Designing a minibinder for HypA

The target, hydrogenase maturation factor HypA from Ktedonobacterales: MQGIVHTILASAQQAGAVRVTNVQLELGVSGHFTEEAVRQYFQILTEHTAIEGATLTLSWLPAAYQCLSCQRRFESTSSAATCPQCGDVALEISHQDECSIRAIDVVLPDQ

The starting design, a 67-residue minibinder: SSDFYKLPKGKELKKLRIEFYTEGGKFVQRLWFFLSDDENEIYVGVNVKSKEEAEEQIKLFKELLKQ

Co-folded model of the target and the binder:
């Protein structure tokens, strides 16, 4: 999370922005992030920065799973996925634990 | 670059959206310049491949709005 905030601030500063009004993040389901925890960390780390008070938009990247029983592959945004075909336990076969910046909206000073 | 060719006069930059991409393992940004609070009225989208290029495009856009 600290590295994300640093990158947002660096990008805003390089653009000459006075404020960040919106941050869009993509989160991997395999990282076991809760939305509440992410929003809480973001608020703490952005306090007294150009980002403070910005709208935080979260999107979850699905992971790939394979059913233990029927061997079907599917994607899910749930870290405890069950097979949609047979309801049995599925194992994660593609790991999505990254947190990345999709976009930021910034305000530039009047000229 | 030619996308800035016919900027409306009397408009001001309301916000800048910076989108972050990785294309072929390389850093890319897309800059969207908004001249209205209605996000459906995006004026220009420009791809840049470096921080220096991004700074140059922002400066160019701001200069064109002054004309």
């Amino acid at each position: 999370m600290q590295g994300i905030v640093h990158t947002i601030l660096a990008s805003a500063q390089q653009a000459g922005a006075v404020r960040v009004t919106n941050v869009q993040l993509e989160l991997g389901v395999s990282g076991h992030f809760t939305e509440e925890a992410v929003r809480q960390y973001f608020q703490i780390l952005t306090e007294h920065t150009a980002i403070e008070g910005a709208t935080l938009t979260l999107s979850w990247l699905p992971a790939a799973y394979q059913c233990l029983s029927c061997q079907r592959r599917f994607e899910s945004t749930s870290s405890a996925a069950t097979c949609p075909q047979c309801g049995d336990v599925a194992l994660e076969i593609s790991h999505q634990d990254e947190c990345s910046i999709r976009a930021i909206d910034v305000v530039l000073p009047d000229q | 670059s030619s996308d800035f060719y016919k900027l409306p006069k009397g408009k001001e930059l309301k916000k800048l959206r910076i989108e972050f991409y990785t294309e072929g393992g390389k850093f890319v940004q897309r800059l969207w310049f908004f001249l209205s609070d209605d996000e459906n009225e995006i004026y220009v989208g420009v791809n840049v491949k470096s921080k220096e290029e991004a700074e140059e495009q922002i400066k160019l856009f701001k200069e064109l709005l002054k004309q």

The site on the target spans a helix carrying S11, Q14 and A15, a strand from I101 to V106, and a loop from L108 to Q111. The binder's first strand pairs with the target strand through the backbones of L16, I18 and F20, and its second helix reaches the target helix. Every structure here, like every verdict on whether binding rises, falls or holds, comes from computation rather than measurement. Each round mutates the working design, the best binder so far, and is compared with it.

Round 1 tries E19D+E55N+K62Q. On the first strand, E19 grazes target R102 and A103; on the second helix, E55 rests against target Q14 and K62 brushes target L108 and Q111. Computed binding goes down. D19 and N55 keep similar contacts and Q62 settles on target L108, but binder L13 loses its hold on that residue, which may be part of the cost.

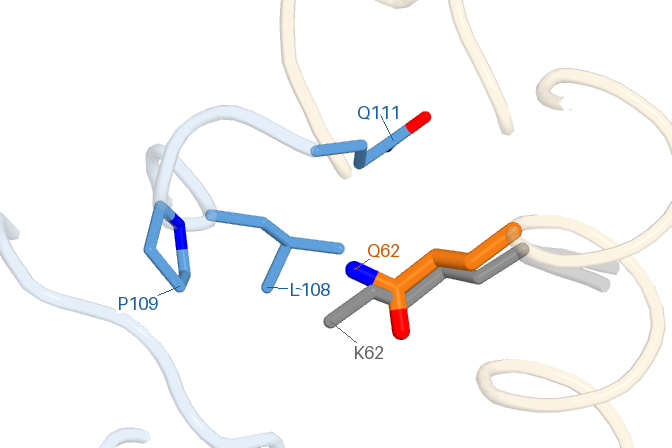
K62Q beside target L108, P109 and Q111, with the old side chain in gray, the new one in orange and target residues in blue. Dashes in these pictures mark polar contacts in a single prediction; only those that persist from model to model count as bonds in the text.

Round 2 brings L16E+I18D+K66A. L16 and I18 lie against target V106 and I104, while K66, near the binder's end, skims target Q111. Predicted affinity is far lower, and no reliable bound structure emerges. A likely cause is that acidic side chains pay heavily to shed water against a hydrophobic surface.

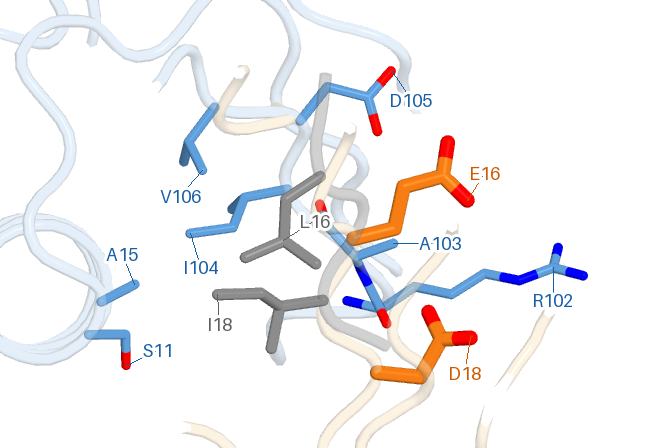
I18D and L16E, overlaid on the earlier pose, near target S11, A15, I104 and V106.

In round 3, L13F+L16I changes the first-strand leucines that touch target L108 and V106, respectively. The variant is inferior by the score. F13 still meets target L108, and I16 keeps the backbone hydrogen bond, but its side chain trades target V106 for L108. Isoleucine branches closer to the backbone than leucine, so shape may matter here as well as hydrophobicity.

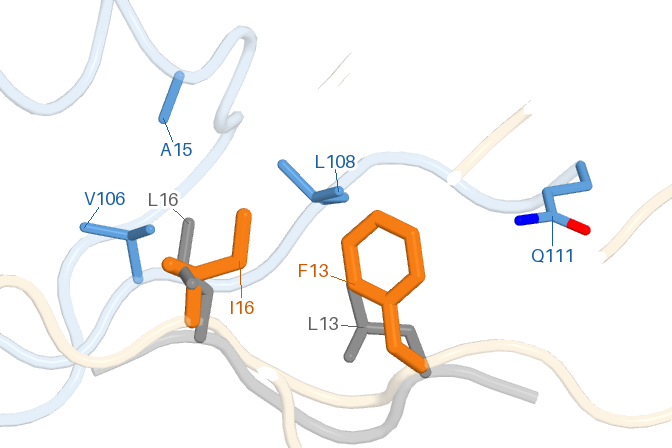
L16I and L13F with target A15, V106, L108 and Q111.

Round 4 pairs E12P+I18E. E12 sits near the like-charged target D110, and I18 covers target I104. This is computed to be strongly unfavorable, with no dependable placement of the binder. Any relief from charge repulsion is probably outweighed by another acid at 18, though proline could also disturb the strand.

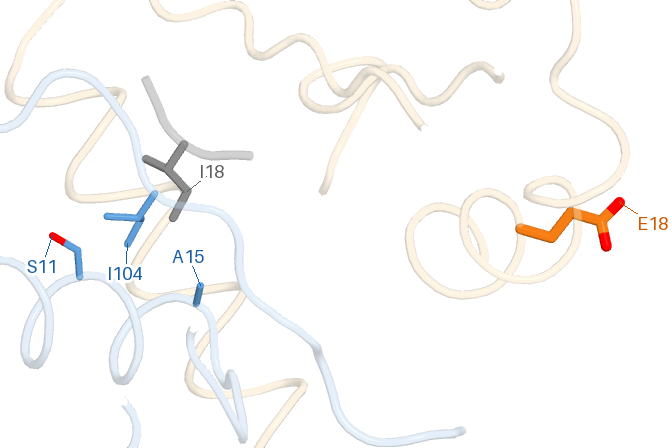
I18E, overlaid on the earlier pose, with target S11, A15 and I104.

Round 5 tests R17K+E55K+K62E. R17 lies across target A103 and forms a salt bridge with target D105, E55 touches target Q14, and K62 grazes the target loop. Computed binding drops sharply, leaving the complex uncertain. Lysine may be a poor substitute for arginine's broad charged tip, but the two charge reversals on the helix could equally be responsible.

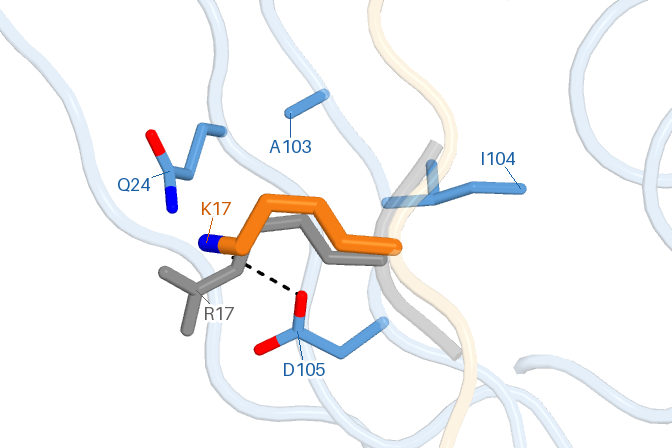
R17K with target Q24, A103, I104 and D105.

The mutations of round 6 are L16S+K62Y, replacing the leucine on target V106 and the lysine that skims target L108 and Q111. Predicted affinity is lower. Y62 lies against both loop residues and hydrogen-bonds to the backbone of target P109. S16 keeps the strand pairing, but its side chain touches target L108 instead of V106, and binder L13 and K15 lose their packing. Serine seems too small and polar to fill in for leucine.

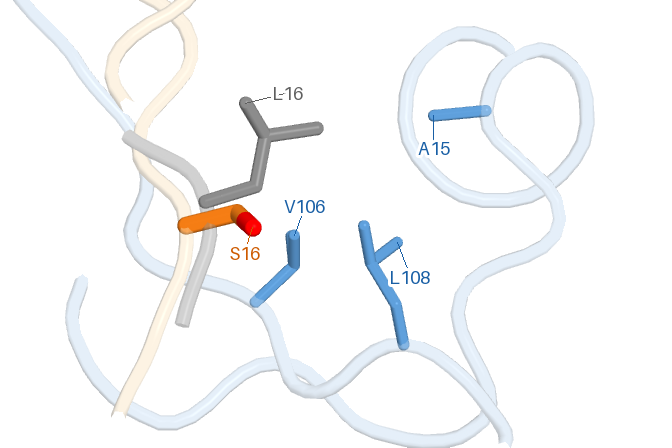
L16S with target A15, V106 and L108.

Round 7 combines K14M+L16Y+K62R. K14, on the first strand, just reaches target V107, L16 sits on target V106, and K62 lightly touches the target loop. The result is far inferior by the score, and the binder has no convincing position. One suspect is tyrosine, which may be too bulky for the space at 16.

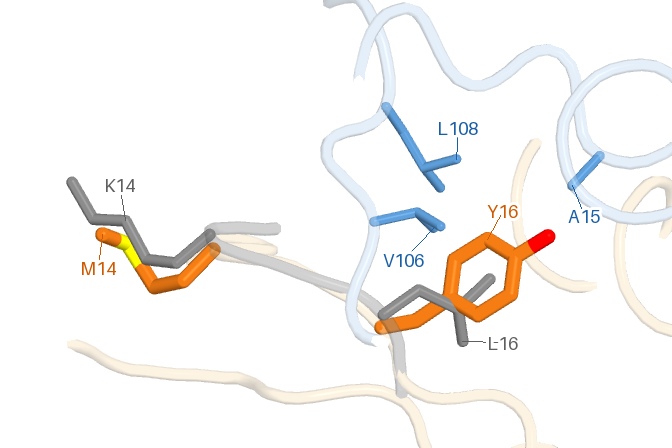
L16Y and K14M with target A15, V106 and L108.

Round 8 introduces Y21F+E55Q+K62R. Y21 has no stable contact with the target, E55 leans on target Q14, and K62 brushes target L108 and Q111. Computed binding goes up, and this becomes the working design. Q55 hydrogen-bonds to the backbone of target Q14, while R62 lies along target L108 and Q111 and hydrogen-bonds to the backbone of P109. F21 stays off the interface. Both new helix residues can donate hydrogen bonds to backbone oxygens, a plausible source of the gain, although no mutation is isolated. K62R's presence here also suggests that round 7's trouble lay in its other mutations.

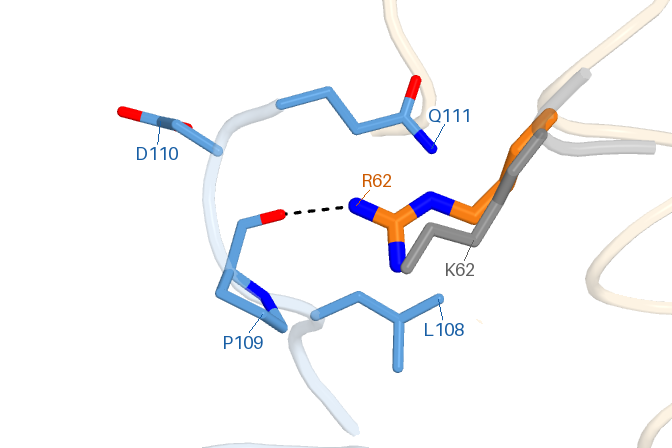
K62R with target L108, P109, D110 and Q111.

Round 9 makes S2N+P8A+L65V, two mutations in the first helix and one near the binder's end, all at residues without steady target contact. The set is computed to be favorable and is carried forward. The new residues do not engage the target either. Binder E39 no longer sits near the like-charged target D105, but the contacts offer no firm explanation.

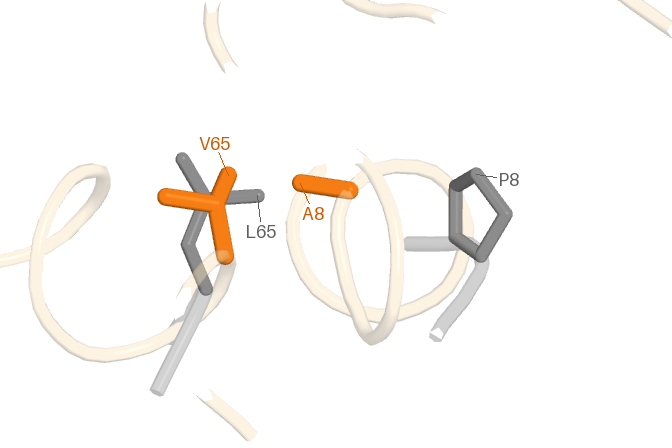
L65V and P8A, with no target residue close enough to show.

Round 10 applies L16F+R17Y+Q55L. L16 covers target V106, R17 bridges to target D105, and Q55 bonds to the backbone of target Q14. Predicted affinity is much lower, and the binding arrangement is unresolved. Tyrosine cannot form the salt bridge, leucine cannot supply the side-chain hydrogen bond, and phenylalanine adds bulk, so any of them could contribute.

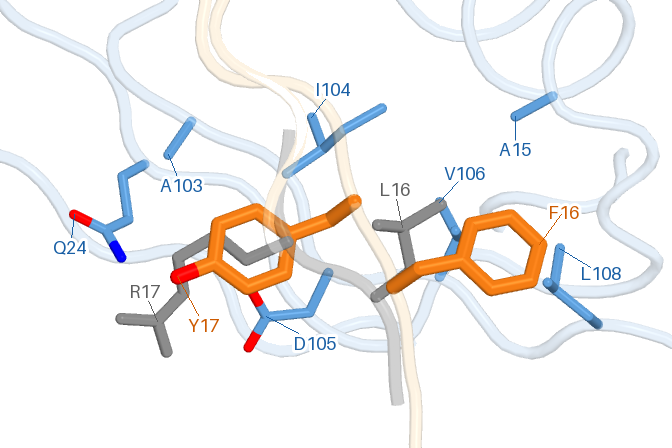
L16F and R17Y, overlaid on the earlier pose, near target A103, D105, V106 and L108.

In round 11, E19R+Q55F replaces the glutamate that skims target R102 and A103 and the glutamine bonded to target Q14. Computed binding goes down. R19 brings a positive charge close to target R102, and F55 only grazes target Q14. Repulsion and the missing hydrogen bond are both reasonable explanations.

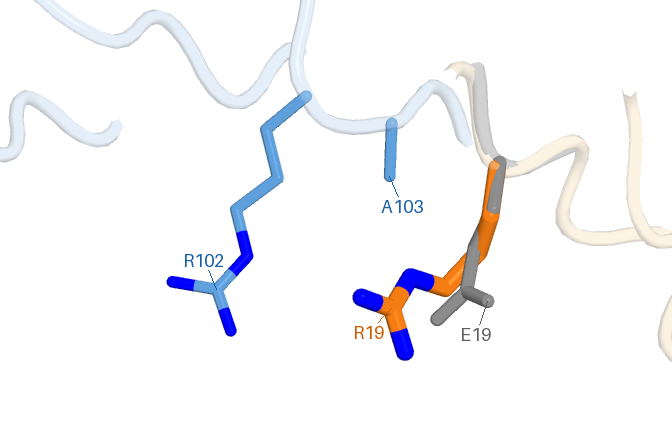
E19R with target R102 and A103.

Round 12 tries F20W+K51Y+K66S. F20 nestles among target S11, I101, A103 and I104, K51 on the second helix touches target Q14, and K66 by now rests on target Q111. The combination is computed to be unfavorable. W20 keeps phenylalanine's contacts, Y51 stays on target Q14 and adds packing and a hydrogen bond to target S11, and S66 nearly lets go of target Q111. That weakened contact or a tight fit for tryptophan may matter, but the contacts do not settle it.

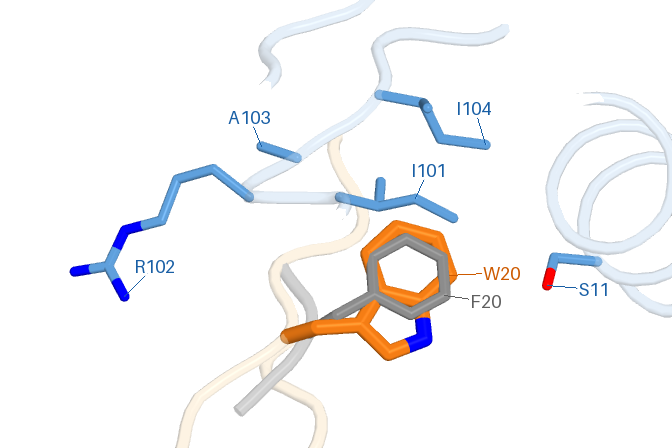
F20W with target S11 and I101 through I104.

Round 13 is L16W+R17Y, at the leucine on target V106 and the arginine on target A103 and D105. It is inferior by the score by a wide margin and yields no trustworthy complex. As in round 10, crowding at 16 and loss of the salt bridge at 17 are likely causes that cannot be separated.

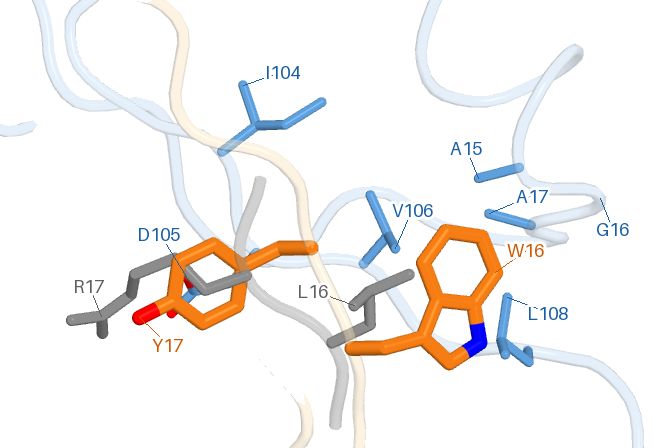
L16W and R17Y, overlaid on the earlier pose, near target A15, D105, V106 and L108.

Round 14 brings K15Y+L16F+I58T. K15 forms its own salt bridge with target D105, L16 lies on target V106, and I58 on the second helix meets target A15. Predicted affinity is far lower. Y15 touches target D105 without the charge pairing, T58 stays on target A15, and F16 spreads over target A15, V106 and L108. Binder Q55 loses its hydrogen bond, perhaps because the ring nudges the helices apart. Wider contact at 16 does not appear to make up for these losses.

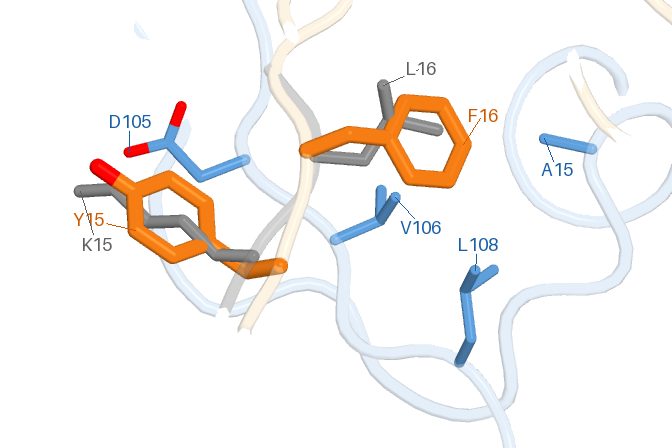
L16F and K15Y with target A15, D105, V106 and L108.

Round 15 tests F4I+G45A, in the first helix and third strand, where neither residue has lasting contact with the target. The variant is superior by the score and becomes the working design. I4 and A45 also stay clear of the target, and binder K66 loses its packing on target Q111, so the contacts do not explain the gain. Alanine generally suits a strand better than glycine and might steady the fold.

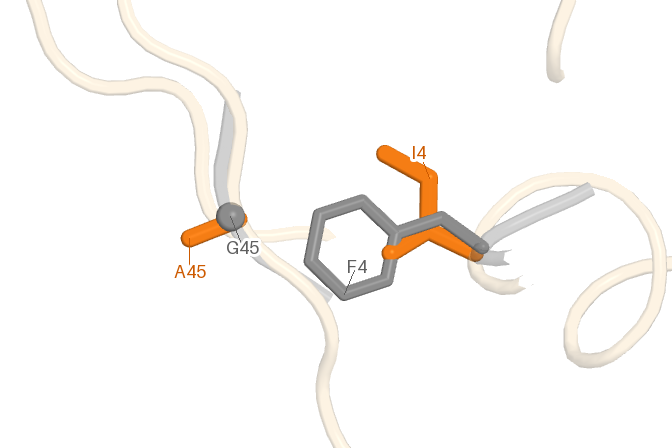
F4I and G45A, with no target residue near enough to show.

Round 16 combines I18F+E19L+K51E. I18 sits on target I104, E19 brushes target R102 and A103, and K51 lies against target Q14. Computed binding goes down steeply. F18 touches target S11, A15, I104 and V106, L19 rests on target A103, and E51 hardly reaches target Q14. Binder L13 and K14 gain contacts with target L108, but K15 loses its salt bridge and L16 its packing on target V106. The larger ring at 18 may shift the strand at its neighbors' expense.

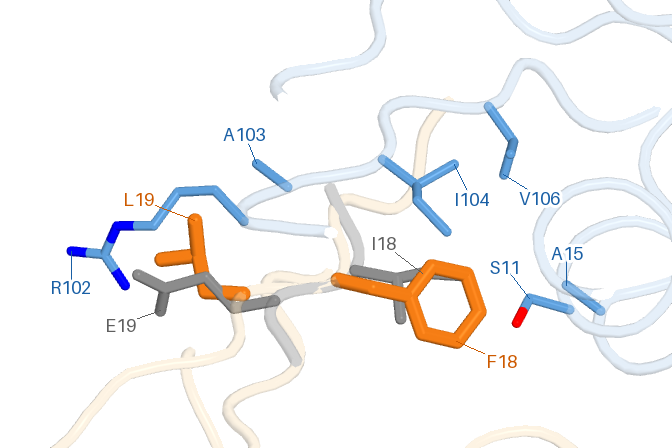
I18F and E19L with target S11, A15, R102, A103, I104 and V106.

The best design overall comes from round 15 and carries S2N+F4I+P8A+Y21F+G45A+E55Q+K62R+L65V. Its predicted affinity is far higher than that of the starting design, and its interface is modelled with confidence.

The final sequence: SNDIYKLAKGKELKKLRIEFFTEGGKFVQRLWFFLSDDENEIYVAVNVKSKEEAQEQIKLFRELVKQ

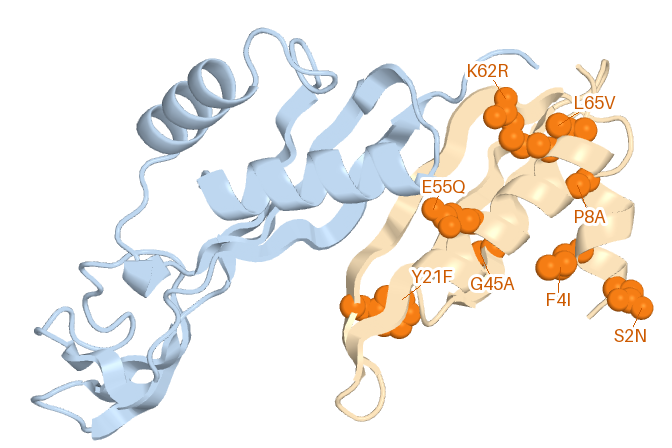
The final complex, with the target in pale blue, the binder in pale orange and side chains changed from the start as orange spheres.

The predictions favor a binder that pairs its strand with the target's through positions 16, 18 and 20 and keeps hydrophobic side chains there: leucine against target V106 and L108, isoleucine against target I104, and phenylalanine among target S11, I101, A103 and I104. Between them, binder K15 and R17 supply positive charge for target D105. On the second helix, the favored arrangement has K51 on target Q14, I58 on target A15, and long hydrogen-bond donors, Q55 and R62, reaching the backbone at target Q14 and P109. Mutations away from the interface can also raise computed binding.

Because mutations came in groups, the cautions are inferences. The predictions argue against acids or aromatic rings at binder positions 16 and 18, serine or isoleucine at 16, replacing K15 or R17, and a positive charge at 19 beside target R102. They give little reason to enlarge a side chain for extra contact when the existing one already fits.